The target was a bacterial DUF1564 family protein: MPSQKRETSYDYVCFSELLYEYDKPKETEKKIKRRLKYYELGDYDQDRVDTIRKLKNDLSEEIQKNSGSKYYLGSKEIYAALNDFDFDLLLKDFQLKYQRISKDDMSSILLIAIYTYYLR

The starting binder was a 72-residue minibinder: QLERVRELYRALVREIRRTPARGENPLRYPGAEFADYLLEFLQIGRKSSDPAVRQAVAQYFQALKREFRAHQ

The site was largely helical, with target Leu111, Ile112, Tyr115, Tyr118 and Leu119 forming a hydrophobic surface, joined by Tyr12, Tyr20, Leu82 and Phe87. The binder met it with helices 2 and 3 and the loop preceding helix 2. All structures and binding effects described here were computed, and none has been tested by experiment.

The first candidate, Leu42→Tyr in binder helix 2, was predicted to bind worse than the start. Leucine had rested against target Leu111 and Tyr115. The tyrosine variant could not be placed reliably, so crowding by the larger ring was only a possible explanation. The start remained the current lead.

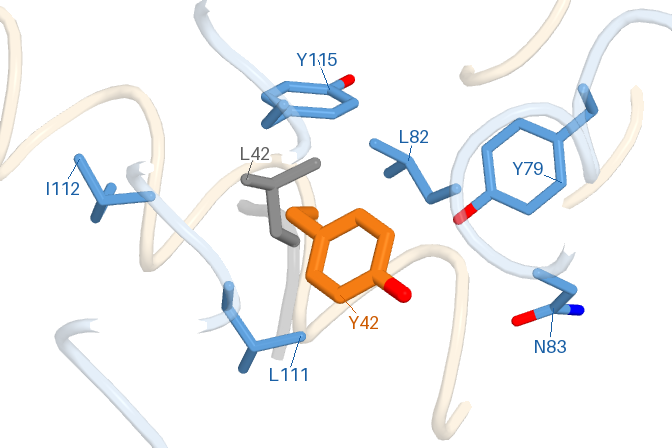
Binder Leu42→Tyr, with the old side chain in gray, the new one in orange, and target residues including Leu111, Ile112 and Tyr115 in blue. Dashes in these pictures mark polar contacts in a single prediction; the text goes by what most predictions agree on, which may be fewer bonds.

Arg46→Glu, a turn further along, was predicted to be tolerated without benefit and was not kept. Arginine had touched target Leu82 and Phe87, whereas glutamate reached only Leu82. Binder Gln43 and Ala58 also lost contact with target Leu111 and Tyr79, respectively. The positive charge appeared dispensable.

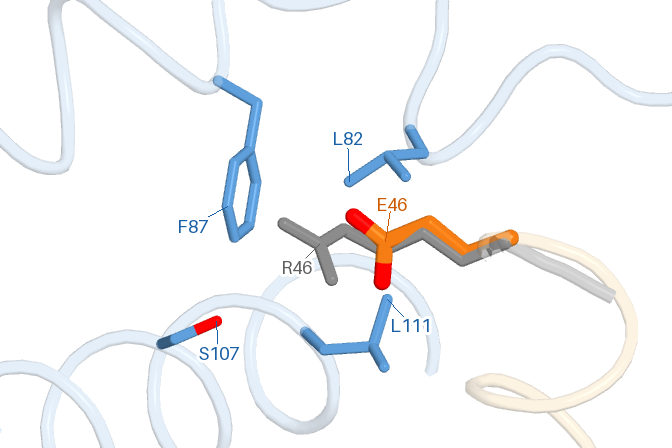
Binder Arg46→Glu with target Leu82, Phe87 and Leu111.

With Leu42→Phe, the model rated binding less likely, and the candidate was set aside. The ring retained target Tyr115 but lost Leu111, while binder Asp36 gained a contact with target Arg6. Since phenylalanine has no hydroxyl, the problem shared with tyrosine was probably the size or flat shape of the ring.

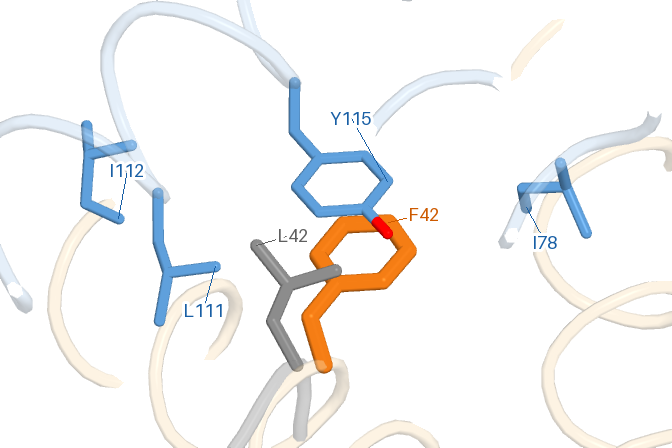
Binder Leu42→Phe with target Leu111, Ile112 and Tyr115.

In helix 3, Leu64→Met left predicted binding essentially unchanged. Both side chains lay against target Leu119, as befits hydrophobic residues of similar size. A new salt bridge from binder Asp36 to target Arg35 and a contact from binder Phe68 to target Arg120 brought no net advantage, so leucine stayed.

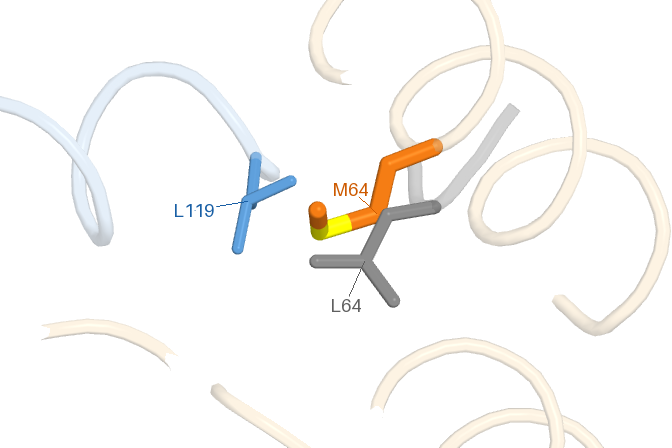
Binder Leu64→Met with target Leu119.

Phe34→Tyr in helix 2 was predicted to be damaging and was dropped. Phenylalanine had packed against target Leu119, but tyrosine only grazed that residue and Tyr20, and binder Leu64 lost Leu119 as well. The added hydroxyl may have been hard to accommodate in nonpolar surroundings, displacing the ring.

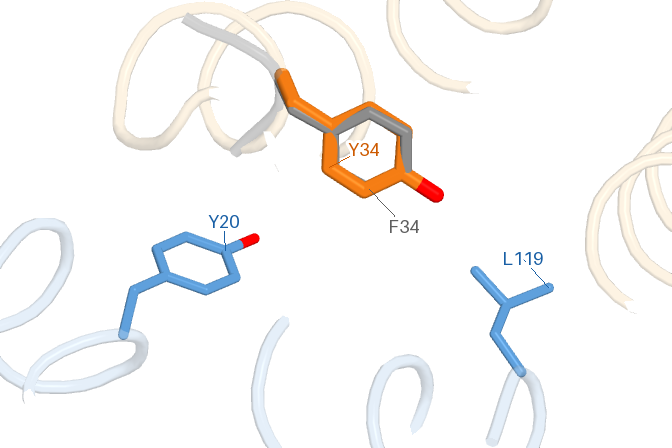
Binder Phe34→Tyr with target Tyr20 and Leu119.

Phe68→Val in helix 3 was predicted to be advantageous, and this candidate became the current lead. Old and new side chains alike made only glancing contact with target Leu119, so the contacts did not explain the gain.

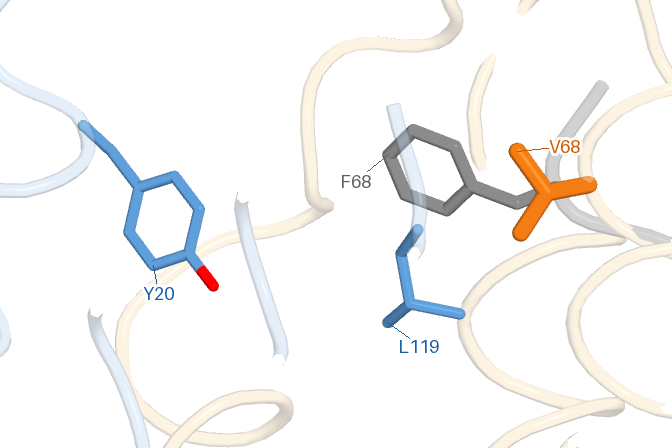
Binder Phe68→Val with target Tyr20 and Leu119.

On that background, the loop substitution Pro30→Leu was predicted to bind better and was carried forward. Proline had no stable partner, whereas leucine lay against target Tyr20. Binder Leu27 gained a backbone hydrogen bond to target Tyr22 and a contact with Arg120, and binder Lys65 settled against target Leu119. In exchange, binder Arg28 left target Tyr22, and binder Gln62 lost its hydrogen bond to the target Ile78 backbone. Leucine plausibly helped by covering an aromatic surface, though removing proline's constraint may also have let the loop fit better.

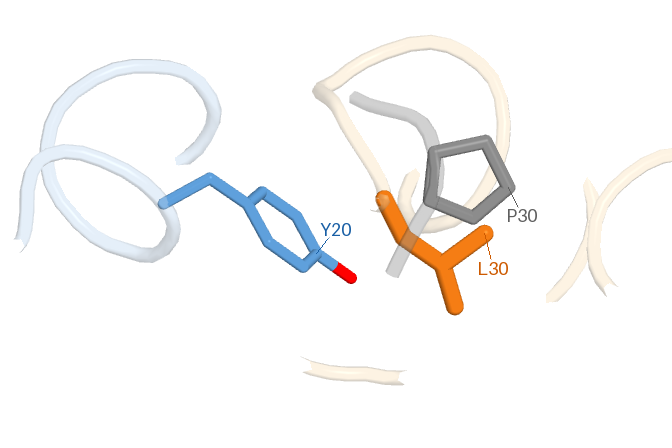
Binder Pro30→Leu with target Tyr20.

Gln43→Glu in helix 2 was neutral in the model and was not adopted. In the current lead, glutamine hydrogen-bonded to target Ser108. Glutamate leaned on Leu111 instead, and binder Arg46 lost target Phe87. That hydrogen bond therefore did not seem essential.

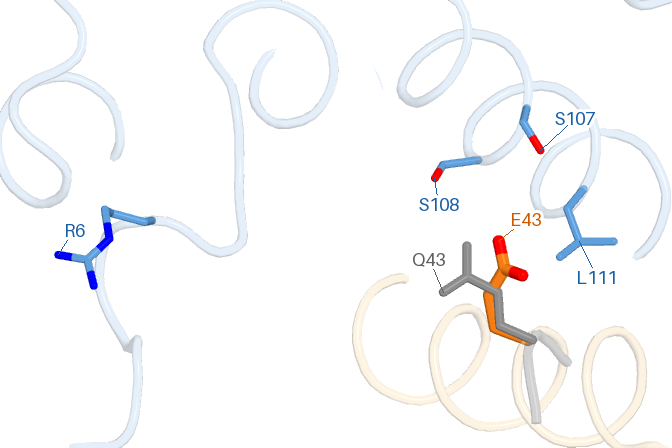
Binder Gln43→Glu with target Ser108 and Leu111.

The next candidate combined Glu15→Phe in helix 1 with Lys65→Arg in helix 3. It was more likely to bind, by the model, and became the current lead. Position 15 had no persistent target contact before or after. Arg65 preserved lysine's packing against target Leu119 and added a hydrogen bond to the Tyr118 backbone, a role well suited to a guanidinium group. Binder Arg28 returned to target Tyr22, and binder Arg69 bonded to the target Arg120 backbone. The contacts changed around position 65, but neither substitution was tried alone, so the credit belonged to the pair.

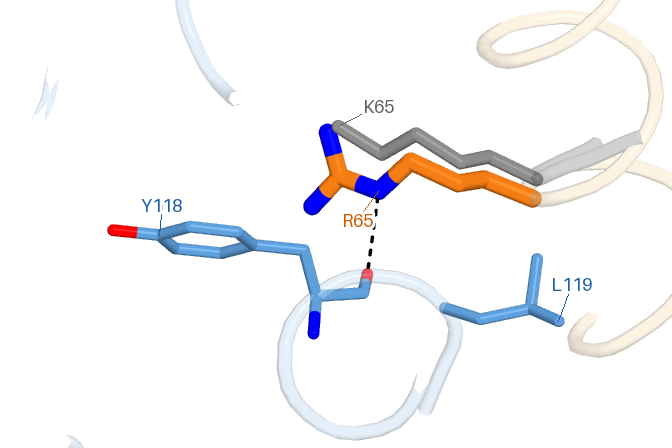
Binder Lys65→Arg with target Tyr118 and Leu119.

Glu7→Leu in helix 1 made no appreciable difference to predicted binding and was left out. Glutamate had only brushed target Met1, and leucine found no lasting partner, consistent with a position outside the main interface.

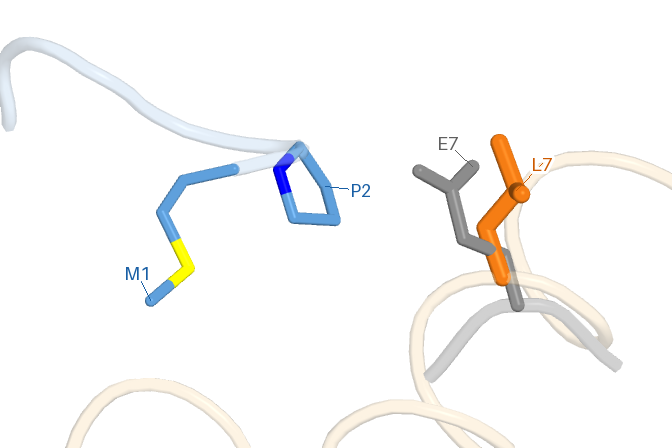
Binder Glu7→Leu with target Met1 and Pro2.

Tyr37→Trp in helix 2 was predicted to be tolerated, leaving the current lead in place. Tyrosine had lain against target Met1 and Pro2, while tryptophan merely skimmed Arg6. Packing against the target's amino terminus apparently counted for little, perhaps because chain ends tend to be mobile.

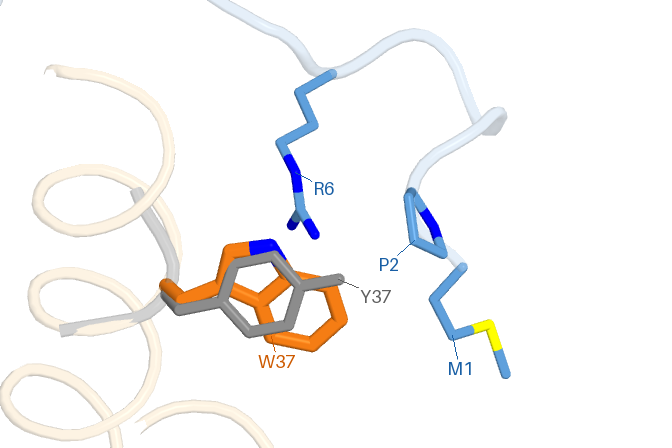
Binder Tyr37→Trp with target Met1, Pro2 and Arg6.

A candidate pairing Arg4→Phe in helix 1 with Leu64→Val in helix 3 was predicted to bind far worse and was discarded. Position 4 lost a faint contact with target Met1, and position 64 switched from target Leu119 to Tyr115. Binder Leu38 and Arg65 also gained Tyr115, and binder Phe61 reached target Ala81. Meanwhile, binder Leu27, Phe34 and Leu38 lost target Arg120, Leu119 and Ile112, respectively. Short, β-branched valine may have failed to fill a space that leucine and methionine could, disturbing the surrounding packing, but its effect could not be separated from that of Phe4.

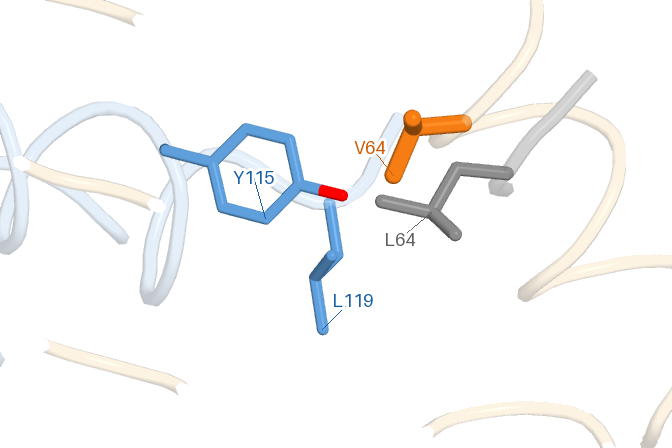
Binder Leu64→Val with target Tyr115 and Leu119.

Together, Phe61→Asp and Arg65→Glu in helix 3 were predicted to be damaging, and neither was kept. Phe61 had spanned target Tyr115, Tyr118 and Leu119, whereas aspartate scarcely reached Tyr115 and Arg120. Glu65 traded arginine's backbone bond and Leu119 packing for contact with target Tyr79 and a salt bridge to Arg120. The binder shifted: its Leu38 gained target Tyr115, but its loop lost interactions with Tyr22 and Leu119. The salt bridge seemingly could not offset the lost packing and the cost of bringing charge near a hydrophobic surface, although each substitution's share was unresolved.

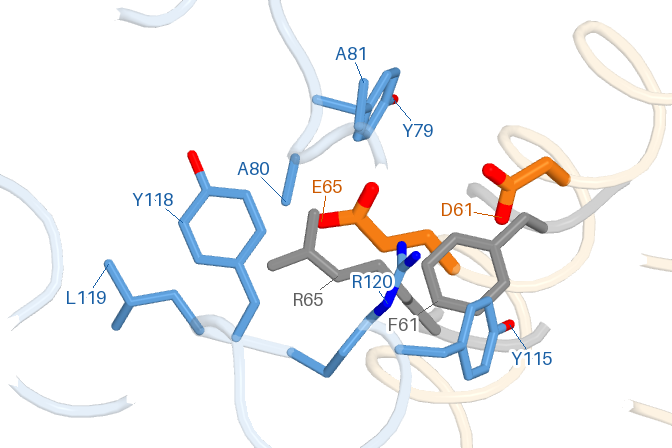
Binder Phe61→Asp and Arg65→Glu with target Tyr79, Tyr115, Tyr118, Leu119 and Arg120.

In the loop, Arg28→Tyr was predicted to bind about as well as the current lead and was not retained. Tyrosine kept the contact with target Tyr22, replaced the Asp23 salt bridge with a hydrogen bond, and added a backbone hydrogen bond to Lys24. This looked like an even exchange of polar interactions.

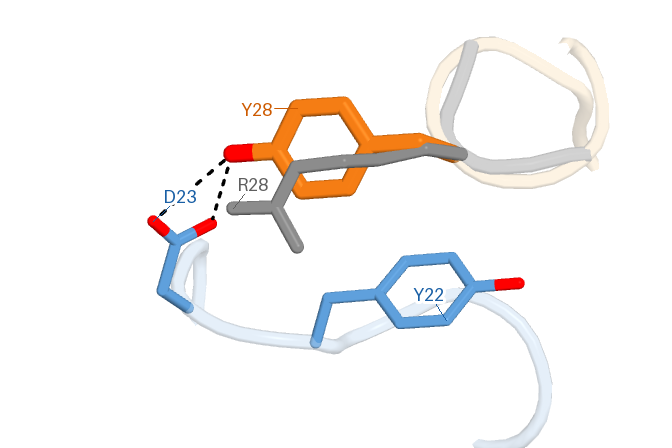
Binder Arg28→Tyr with target Tyr22 and Asp23.

Phe61→Tyr was tolerated in the model but did not displace the current lead. The ring still covered target Tyr115, Tyr118 and Leu119, and it added hydrogen bonds to the Tyr115 and Leu119 backbones, while binder Arg69 lost its bond to target Arg120. Here the hydroxyl found partners, which may have just repaid the cost of removing it from water.

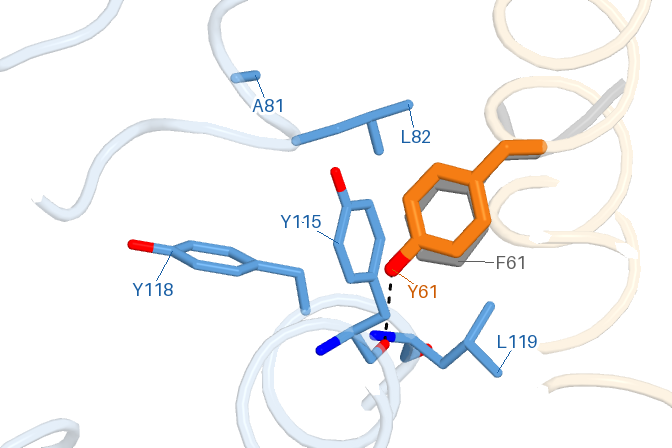
Binder Phe61→Tyr with target Tyr115, Tyr118 and Leu119.

Arg46→Phe was predicted to be neutral, so arginine stayed. Both side chains rested on target Phe87 and Leu111. Taken with the glutamate result, this suggested a position with little preference for charge or aromatic character.

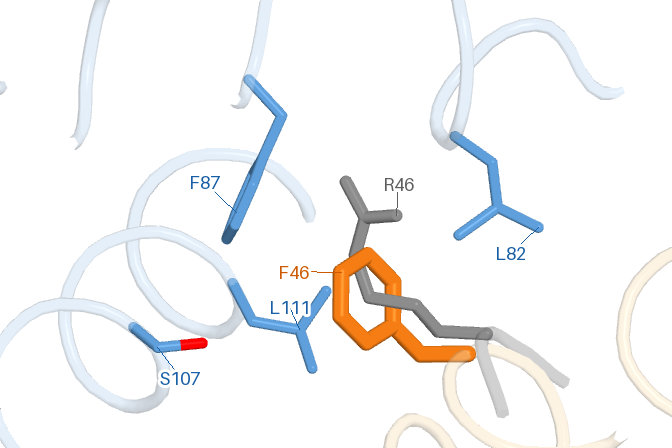
Binder Arg46→Phe with target Leu82, Phe87 and Leu111.

The best design overall carried Glu15→Phe, Pro30→Leu, Lys65→Arg and Phe68→Val. It had a confidently modeled interface and was predicted to bind far better than the start: QLERVRELYRALVRFIRRTPARGENPLRYLGAEFADYLLEFLQIGRKSSDPAVRQAVAQYFQALRREVRAHQ

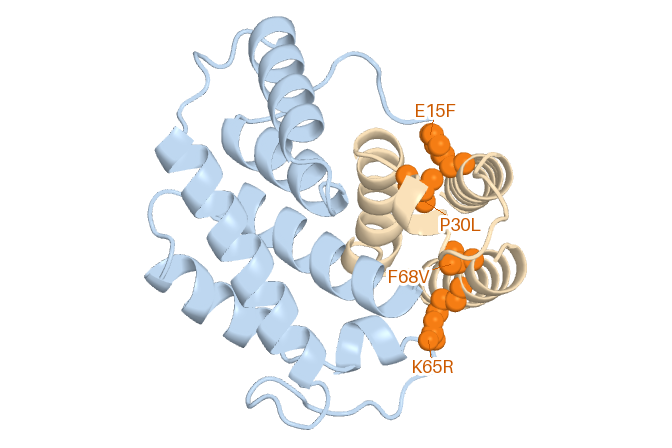
The final complex, with the target in pale blue, the binder in pale orange and side chains that differ from the start as orange spheres.

Overall, the predictions favored closely fitted hydrophobic coverage of the target from Leu111 to Leu119, carried by binder Phe34, Leu38, Leu39, Leu42, Phe61 and Leu64, although 38 and 39 were never varied. They preferred leucine at 42 and phenylalanine at 34, and accepted phenylalanine or tyrosine at 61 and leucine or methionine at 64. Around that core they favored leucine at 30 against target Tyr20, valine at 68, and an arginine at 65 reaching the target backbone, assessed only alongside Phe15. Binder positions 7, 28, 37, 43 and 46 accepted the alternatives tried without gain. The models argued against aromatic rings at 42, a hydroxyl at 34, acidic residues at 61 and 65 together and, most strongly, valine at 64 combined with phenylalanine at 4.